Biochemist: The target is a DUF2846 domain-containing protein from Alphaproteobacteria: MRVSSIAVLLMLGLAACEGSNVAMAPPGQDIAGKQFAPPPPGMGAVYFVNPSTASPVLNVTANGQEIGRLGTQTWMRTELAAGPYTLRCRGGGSANAMNMEIAPGNIRYVDVQMLPGQYVCSIRETDPGSGQAAVMSGSRAAQY

The starting antibody Fv is: VH: QVQLQESGAEVMKPGASVKISCKATGYILKKPLLEWMKQRPGGGLEYIGEIDRLYNQGYYNEKFKGKATFTADTSSNTAYMQLSSLTSEDSAVYYCARRPNVNFYWGQGTTLTVSS VL: DIELTQSPATLSVTPGDSVSLSCRASQSLSKMLHWYQQKSHEPPRLLIKYISKLVSGIPSRFSGSGSGTDFTLSINSVETEDFGMYFCGQSYSVWYTFGGGTKLEIK

Co-folded model of the target and the binder:
């Protein structure tokens, strides 16, 4: 009974991981990102979050630099030099962009998802509370 | 360093289709996006779109939807752009490009001439 | 799409002259305006990024200025290798767009 229960939980855990439509970061990187640590001097940090429970794969770039992919209930954190940025999403045959100025020490939160009833991916800045909630309820996606 | 080698010049009839290739060499690319540009004679550049080579998924500027189709063969590190229903307006040099930033690494260009 | 209008279409100059090339955007670009040089039968080469940041390896006689919708590329004391096409390009919107170009030619 103990061994069967552990095996069932492990299989359910594997099924939950297999339900993700993007590669996942190692668990240690997920834990680290959930600390919301300040960025290095001269830099900002950006969390890209997709809280959607069903999502196509969404590619994210910052000034053309490929950051990674978001899927169902995933997030990424990247550290960027202070300055102006055009952030782009791509997914579901669509693309969109937003503009952002990053100051040193900033921790910014960007919501990236395919909203219900839309055919263009949404990319927009969100408040730290909403962004952190999406991070805490999600899993870190592997980055490039 | 990354090098992009495109297929040779093409002369085509109106109504035909053409497939332009772009082979990447140099080192293993970890980042999947590859971009396509059009330059008409004496004119500026137009951004056609890009392909995510890992998912074989194209993203097209609205002006080129239905005209251009992107595919990729990861085993040969080669991307393809097919242009359909050719007209004289499709006569141009076509570039594939790879970026880490706004500084593109360009292919040498493929000249397409569409004439009757 | 964001339209970029370059002027003049052609500049005829003697080596040693100083010149300015104009690029006007149909809307504000923040700092997302870049300058490219194109020689005959070659792909474009980035000269200046984000209005005024000179790319490594580009001669200091090239400079960029401007803001909002109006941008200028300046070449101080044109050299013979500077003749060719110059394009502005924007990375502000979802789709990159480019100006029609300015041809710099020998008088």
């Amino acid at each position: 009974m103990r061994v069967s229960s552990i095996a069932v939980l492990l299989m359910l855990g594997l099924a939950a991981c297999e339900g993700s439509n993007v590669a996942m970061a190692p668990p240690g990187q997920d834990i680290a990102g959930k600390q919301f640590a300040p960025p290095p001097p001269g830099m900002g940090a950006v969390y890209f979050v997709n809280p959607s429970t069903a999502s196509p794969v969404l590619n994210v770039t910052a000034n053309g630099q490929e950051i990674g992919r978001l899927g169902t209930q995933t997030w990424m954190r990247t550290e960027l030099a202070a300055g102006p940025y055009t952030l782009r999403c791509r997914g579901g045959g669509s693309a969109n962009a937003m503009n952002m100025e990053i100051a040193p020490g900033n921790i910014r939160y960007v919501d990236v998802q395919m909203l219900p009833g839309q055919y263009v991916c949404s990319i927009r800045e969100t408040d730290p509370g909403s962004g952190q909630a999406a991070v805490m309820s999600g899993s870190r996606a592997a980055q490039y | 360093q990354v090098q992009l080698q495109e297929s040779g010049a093409e002369v085509m009839k109106p109504g035909a289709s053409v497939k332009i290739s772009c082979k990447a060499t140099g080192y293993i690319l970890k980042k999947p996006l590859l971009e396509w540009m059009k330059q008409r004679p004496g004119g500026g550049l137009e951004y056609i779109g890009e392909i995510d080579r890992l998912y074989n998924q194209g993203y097209y500027n609205e002006k080129f939807k239905g005209k251009a189709t992107f595919t990729a063969d990861t085993s040969s590190n080669t991307a393809y752009m097919q242009l359909s229903s050719l007209t004289s307006e499709d006569s141009a040099v076509y570039y594939c490009a790879r970026r880490p930033n706004v500084n593109f690494y360009w292919g040498q260009g493929t000249t397409l001439t569409v004439s009757s | 799409d964001i339209e970029l209008t370059q002027s003049p279409a052609t500049l005829s100059v003697t080596p040693g002259d100083s010149v300015s090339l104009s690029c006007r955007a149909s809307q504000s670009l923040s700092k997302m305006l870049h300058w490219y040089q194109q020689k005959s039968h070659e792909p474009p080469r980035l000269l200046i990024k984000y209005i005024s940041k000179l790319v490594s390896g580009i001669p200091s006689r090239f400079s960029g200025s401007g803001s909002g919708t109006d941008f200028t590329l300046s070449i101080n004391s044109v050299e013979t290798e500077d003749f060719g096409m110059y394009f502005c390009g924007q990375s502000y919107s979802v789709w990159y767009t480019f100006g029609g170009g300015t041809k710099l030619e020998i008088k």

Structural biologist: The structures and binding effects here, however believable, are computed rather than measured.

Biochemist: Numbering each chain sequentially, with H: for heavy, L: for light and no prefix for the target, how does the candidate with H:Y55L and H:Y59E fare?

Structural biologist: It ranks far worse than the start. In CDR-H2, H:Y55 rests against V57 and R69, while H:Y59 lies across R90, G91, G93 and S94. The edited antibody cannot be placed reliably, so its contacts are unknown. Losing the broad aromatic surfaces may be the cause, but neither edit can be singled out.

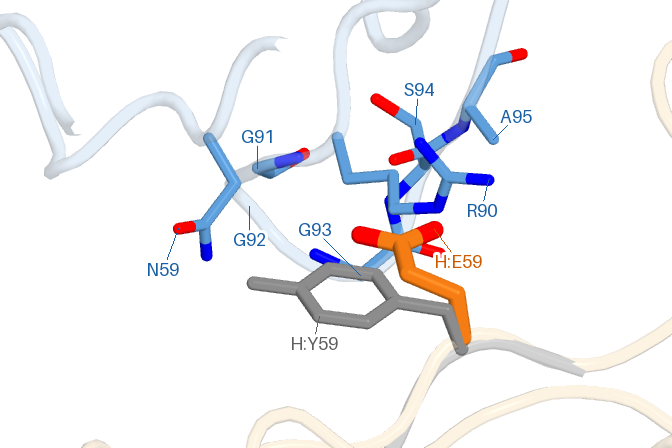
H:Y59E overlaid on the earlier pose, with the old side chain gray, the new one orange, and target residues including R90, G91, G93 and S94 blue. Throughout, dashed lines are the polar contacts of just the one model drawn; the discussion ignores those that don't recur across predictions.

Biochemist: What about H:P100Y with L:L29V?

Structural biologist: That pair outperforms the start in silico and becomes the best design so far. In CDR-H3, the proline only grazes N63, G64 and Q65, whereas the larger tyrosine settles against Q65. Elsewhere, H:L33 gains packing on N59, and H:Y60 forms a backbone-to-backbone hydrogen bond with G93. The CDR-L1 position has no persistent contact before or after, so tyrosine is the likelier contributor, though its effect is not isolated.

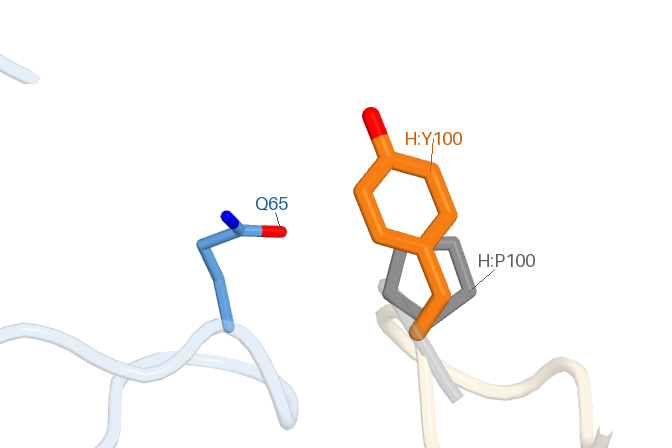
H:P100Y beside target Q65.

Biochemist: With those edits carried forward, what does L:Y50K do?

Structural biologist: It brings a large predicted loss. This CDR-L2 tyrosine only brushes N63, yet with lysine no dependable binding pose emerges. So light a contact does not explain the result. Perhaps the ring supports neighbouring loops, or a positive charge is unwelcome here.

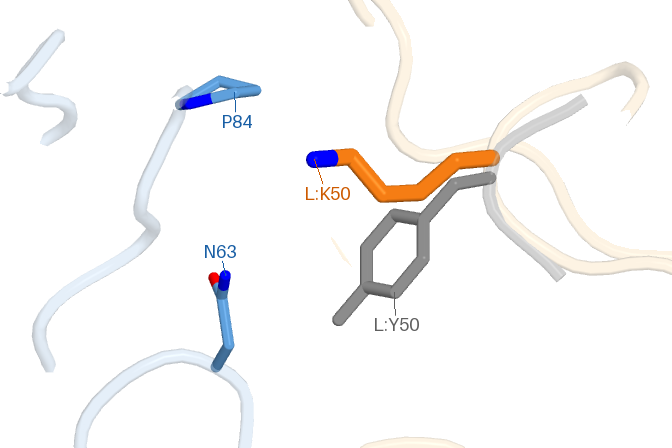
L:Y50K overlaid on the earlier pose, near target N63 and P84.

Biochemist: And H:P32V, in CDR-H1?

Structural biologist: It ranks about level with the best design so far, so proline stays. Proline packs against R69 and Y144, while valine instead makes a backbone hydrogen bond to E66. A hydrogen bond from L:Y92 to N99 also disappears. These changes may roughly cancel.

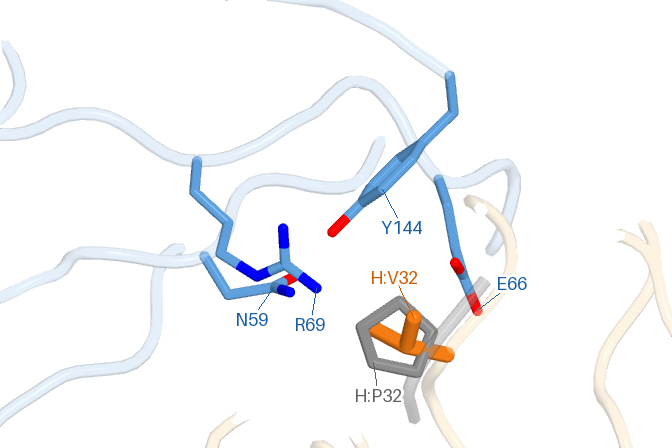
H:P32V with target N59, E66, R69 and Y144.

Biochemist: How do L:K31W and L:Y92N do together?

Structural biologist: This candidate is expected to be a far weaker binder. Beforehand, L:K31 in CDR-L1 leans on P84, and L:Y92 in CDR-L3 both packs against N99 and hydrogen-bonds to it. Afterwards, the pose is uncertain. Tryptophan's bulk or the loss of the tyrosine ring could be responsible.

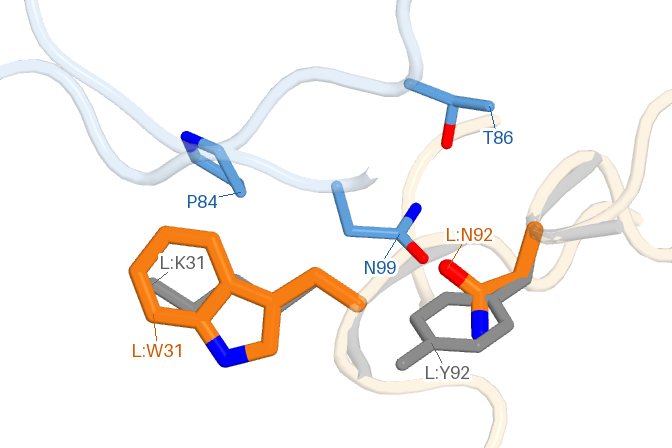
L:K31W and L:Y92N overlaid on the earlier pose, with target P84, T86 and N99.

Biochemist: What happens with H:L33N and H:Y55W?

Structural biologist: They underperform by a wide margin in silico. H:L33, in CDR-H1, nestles among N59, E66 and R90, with a backbone hydrogen bond to E66. H:Y55 covers V57 and R69 and hydrogen-bonds to the backbone of N21. The candidate has no trustworthy pose. Asparagine offers less nonpolar surface, and tryptophan is larger and lacks the hydroxyl, so either might disturb the fit.

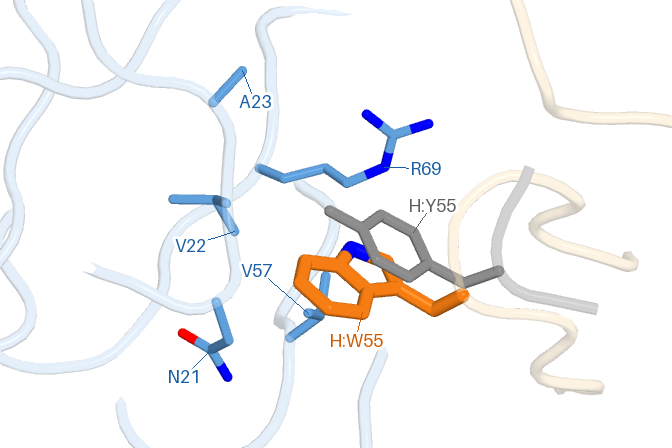
H:Y55W overlaid on the earlier pose, near target N21, V57 and R69.

Biochemist: What about L:S30G, in CDR-L1?

Structural biologist: It ranks worse. Neither serine nor glycine keeps a contact with the target. Neighbouring L:K31 gains a salt bridge to E101, but H:L54 loses its packing on R69 and L:Y92 loses a hydrogen bond to N99. Glycine may act indirectly by loosening the loop.

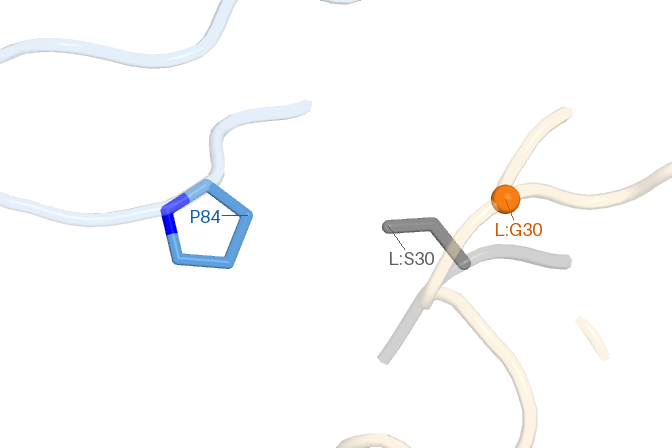
L:S30G with target P84.

Biochemist: And H:L33R combined with H:E50Q?

Structural biologist: The predicted loss is large. H:L33 normally packs against R90, and H:E50 in CDR-H2 forms a salt bridge with that same arginine. The new contacts cannot be assigned with confidence. Adding a positive charge while removing a negative one plausibly makes this patch inhospitable to R90, though each edit's share is unknown.

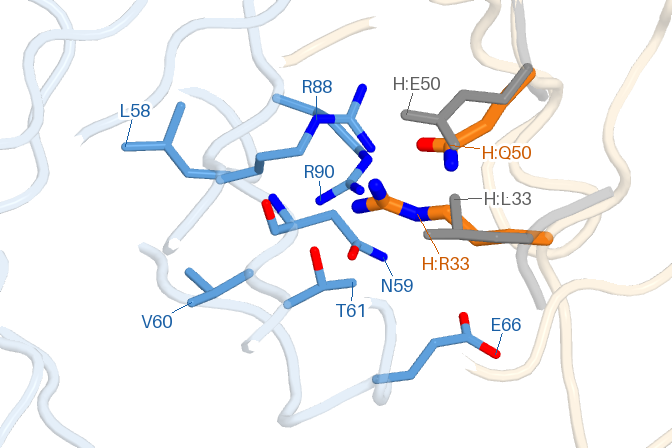
H:L33R and H:E50Q overlaid on the earlier pose, near target N59, E66, R88 and R90.

Biochemist: How does H:Y59F with L:Y96R compare?

Structural biologist: It ranks far worse than the best design so far, with no convincing pose. Phenylalanine keeps the ring that lies over R90 and the adjoining glycine-rich turn, but drops the hydroxyl. L:Y96, in CDR-L3, has no stable contact at this stage, although it meets R88 in the starting design. Arginine there might repel R88, but the missing hydroxyl could matter too.

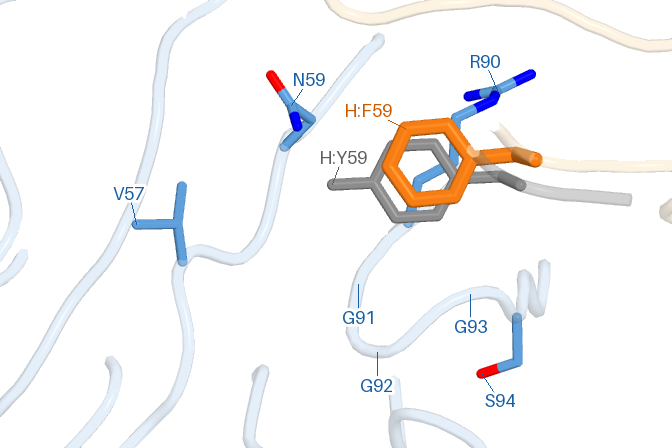
H:Y59F near target R90, G91, G93 and S94.

Biochemist: What does H:L33A do alone?

Structural biologist: A much weaker binder is expected, and the pose becomes unreliable. Alanine could still offer a backbone hydrogen bond to E66, but lacks leucine's reach toward N59, E66 and R90. Together with the asparagine and arginine candidates, this suggests the position needs nonpolar bulk.

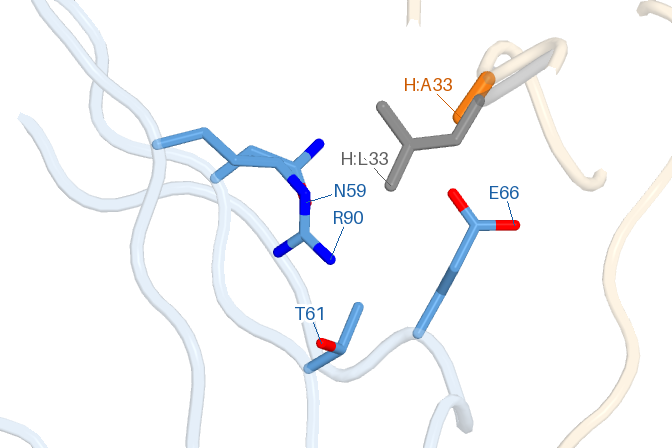
H:L33A overlaid on the earlier pose, with target N59, T61, E66 and R90.

Biochemist: And H:Y59Q alone?

Structural biologist: It underperforms heavily in silico, leaving no clear binding arrangement. Glycines expose backbone on which a flat ring can lie, and flexible glutamine probably cannot cover the stretch from R90 to S94 as tyrosine does. That fits the glutamate candidate too, while the paired phenylalanine edit leaves open whether a ring alone suffices.

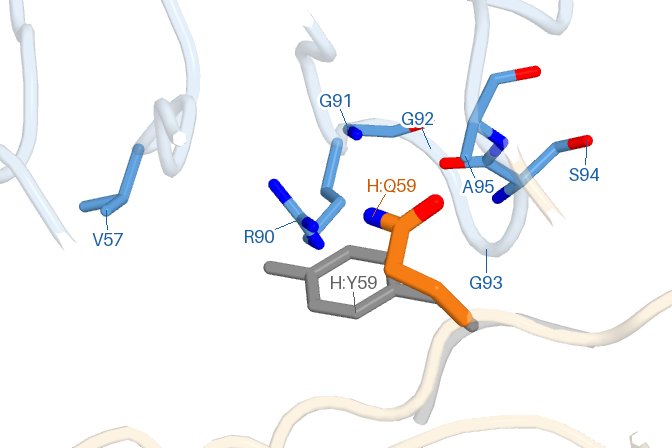
H:Y59Q overlaid on the earlier pose, near target R90, G91, G93 and S94.

Biochemist: What comes of H:L54I with L:V94P?

Structural biologist: A large predicted loss. In CDR-H2, leucine packs against R69, which isoleucine hardly reaches. In CDR-L3, proline retains valine's backbone hydrogen bond to R88 and its packing on N96 and A97, but loses A95. L:Y92 also gives up a hydrogen bond to N99. Both replacements remain nonpolar, so shape or backbone restraint is the likely problem at one site or both.

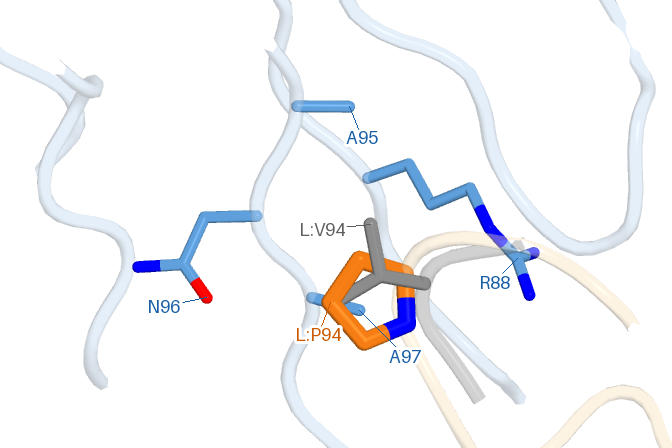
L:V94P with target R88, A95, N96 and A97.

Biochemist: What about H:R99I, in CDR-H3?

Structural biologist: It gives a predicted gain and is carried forward as the best design so far. Arginine packs on G64 but holds its positive charge near R88 and R90. Isoleucine keeps the packing and presumably relieves the repulsion. The backbones of H:N101 and H:V102 now hydrogen-bond to that of N63, and L:Y50 rests on P84. Hydrogen bonds from H:D52 to N59 and from H:Y60 to G93 are lost, apparently at an affordable cost.

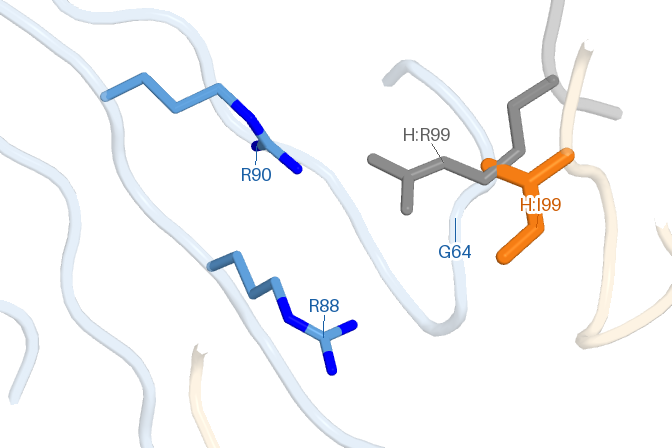
H:R99I with target G64, R88 and R90.

Biochemist: How does H:L29F fare on that background?

Structural biologist: The ranking is essentially unchanged, and leucine stays. Neither side chain at this CDR-H1 position consistently touches the target. The salt bridge from H:R98 to E66 and the packing of L:M32 on T86 drop out without an evident penalty.

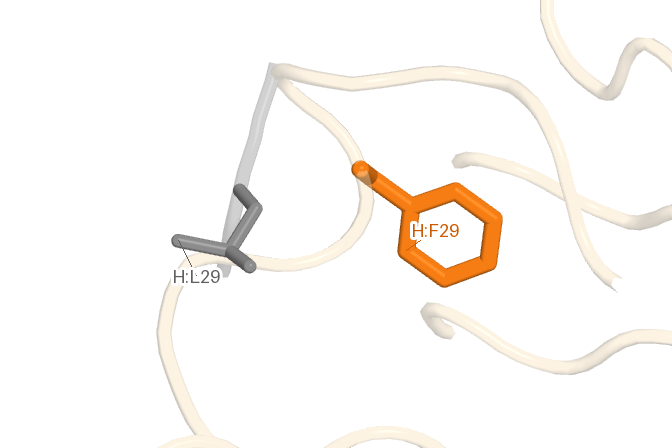
H:L29F, with no target residue close enough to be drawn.

Biochemist: And L:S91A, in CDR-L3?

Structural biologist: It performs about the same in silico and is not kept. Both residues hydrogen-bond to T86 and R88 through the backbone, which may be why the hydroxyl is dispensable. Elsewhere, H:D52 regains its bond to N59, H:V102 packs on N63 and L:K31 on P84, while H:N101 loses its backbone bond to N63 and L:M32 its packing on T86.

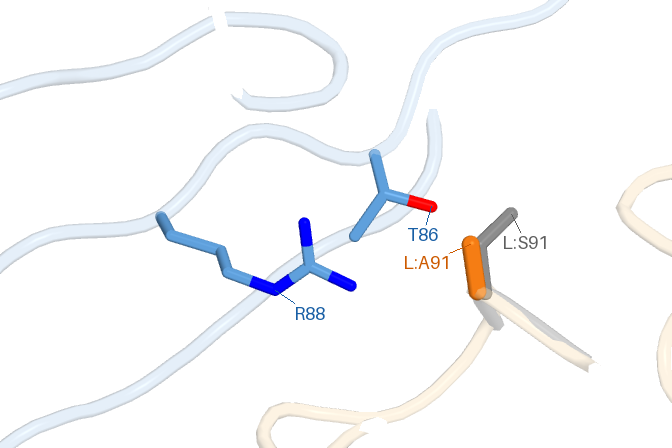
L:S91A with target T86 and R88.

Biochemist: Which design is best overall?

Structural biologist: The one carrying H:R99I, H:P100Y and L:L29V, which ranks far better than the start: VH: QVQLQESGAEVMKPGASVKISCKATGYILKKPLLEWMKQRPGGGLEYIGEIDRLYNQGYYNEKFKGKATFTADTSSNTAYMQLSSLTSEDSAVYYCARIYNVNFYWGQGTTLTVSS VL: DIELTQSPATLSVTPGDSVSLSCRASQSVSKMLHWYQQKSHEPPRLLIKYISKLVSGIPSRFSGSGSGTDFTLSINSVETEDFGMYFCGQSYSVWYTFGGGTKLEIK

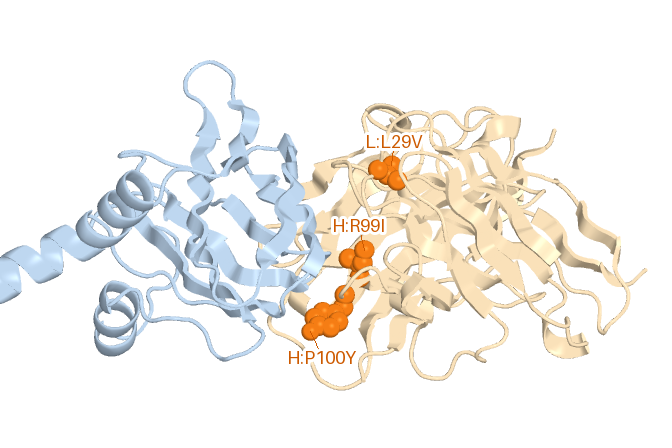
The whole final complex, with the target pale blue, the binder pale orange and the side chains changed by H:R99I, H:P100Y and L:L29V as orange spheres.

Biochemist: So what does this target want from a binder?

Structural biologist: The predictions favor neutral or acidic partners around its arginines. H:E50 pairs with R90, H:D52 pairs with R69, and nonpolar H:I99 sits on G64. Positive side chains find their place opposite acids, with H:R98 at E66 and L:K31 at E101.

For packing, they favor leucine's bulk at H:L33, tyrosine at H:Y59 over the glycine-rich turn, and tyrosine at L:Y50 beside N63 and P84, each supported by a lone edit. The aromatic side chains of H:Y55, H:Y100 and L:Y92 and the aliphatic ones of H:L54 and L:V94 also look worth keeping, although that evidence comes from paired edits. Backbone hydrogen bonds fasten CDR-H3 to N63 and CDR-L3 to T86, R88 and N99, so loop shape probably matters too.

The predictions argue against placing positive charge near R88 and R90, shrinking H:L33, trading interface tyrosines for flexible polar side chains, or putting glycine in place of L:S30.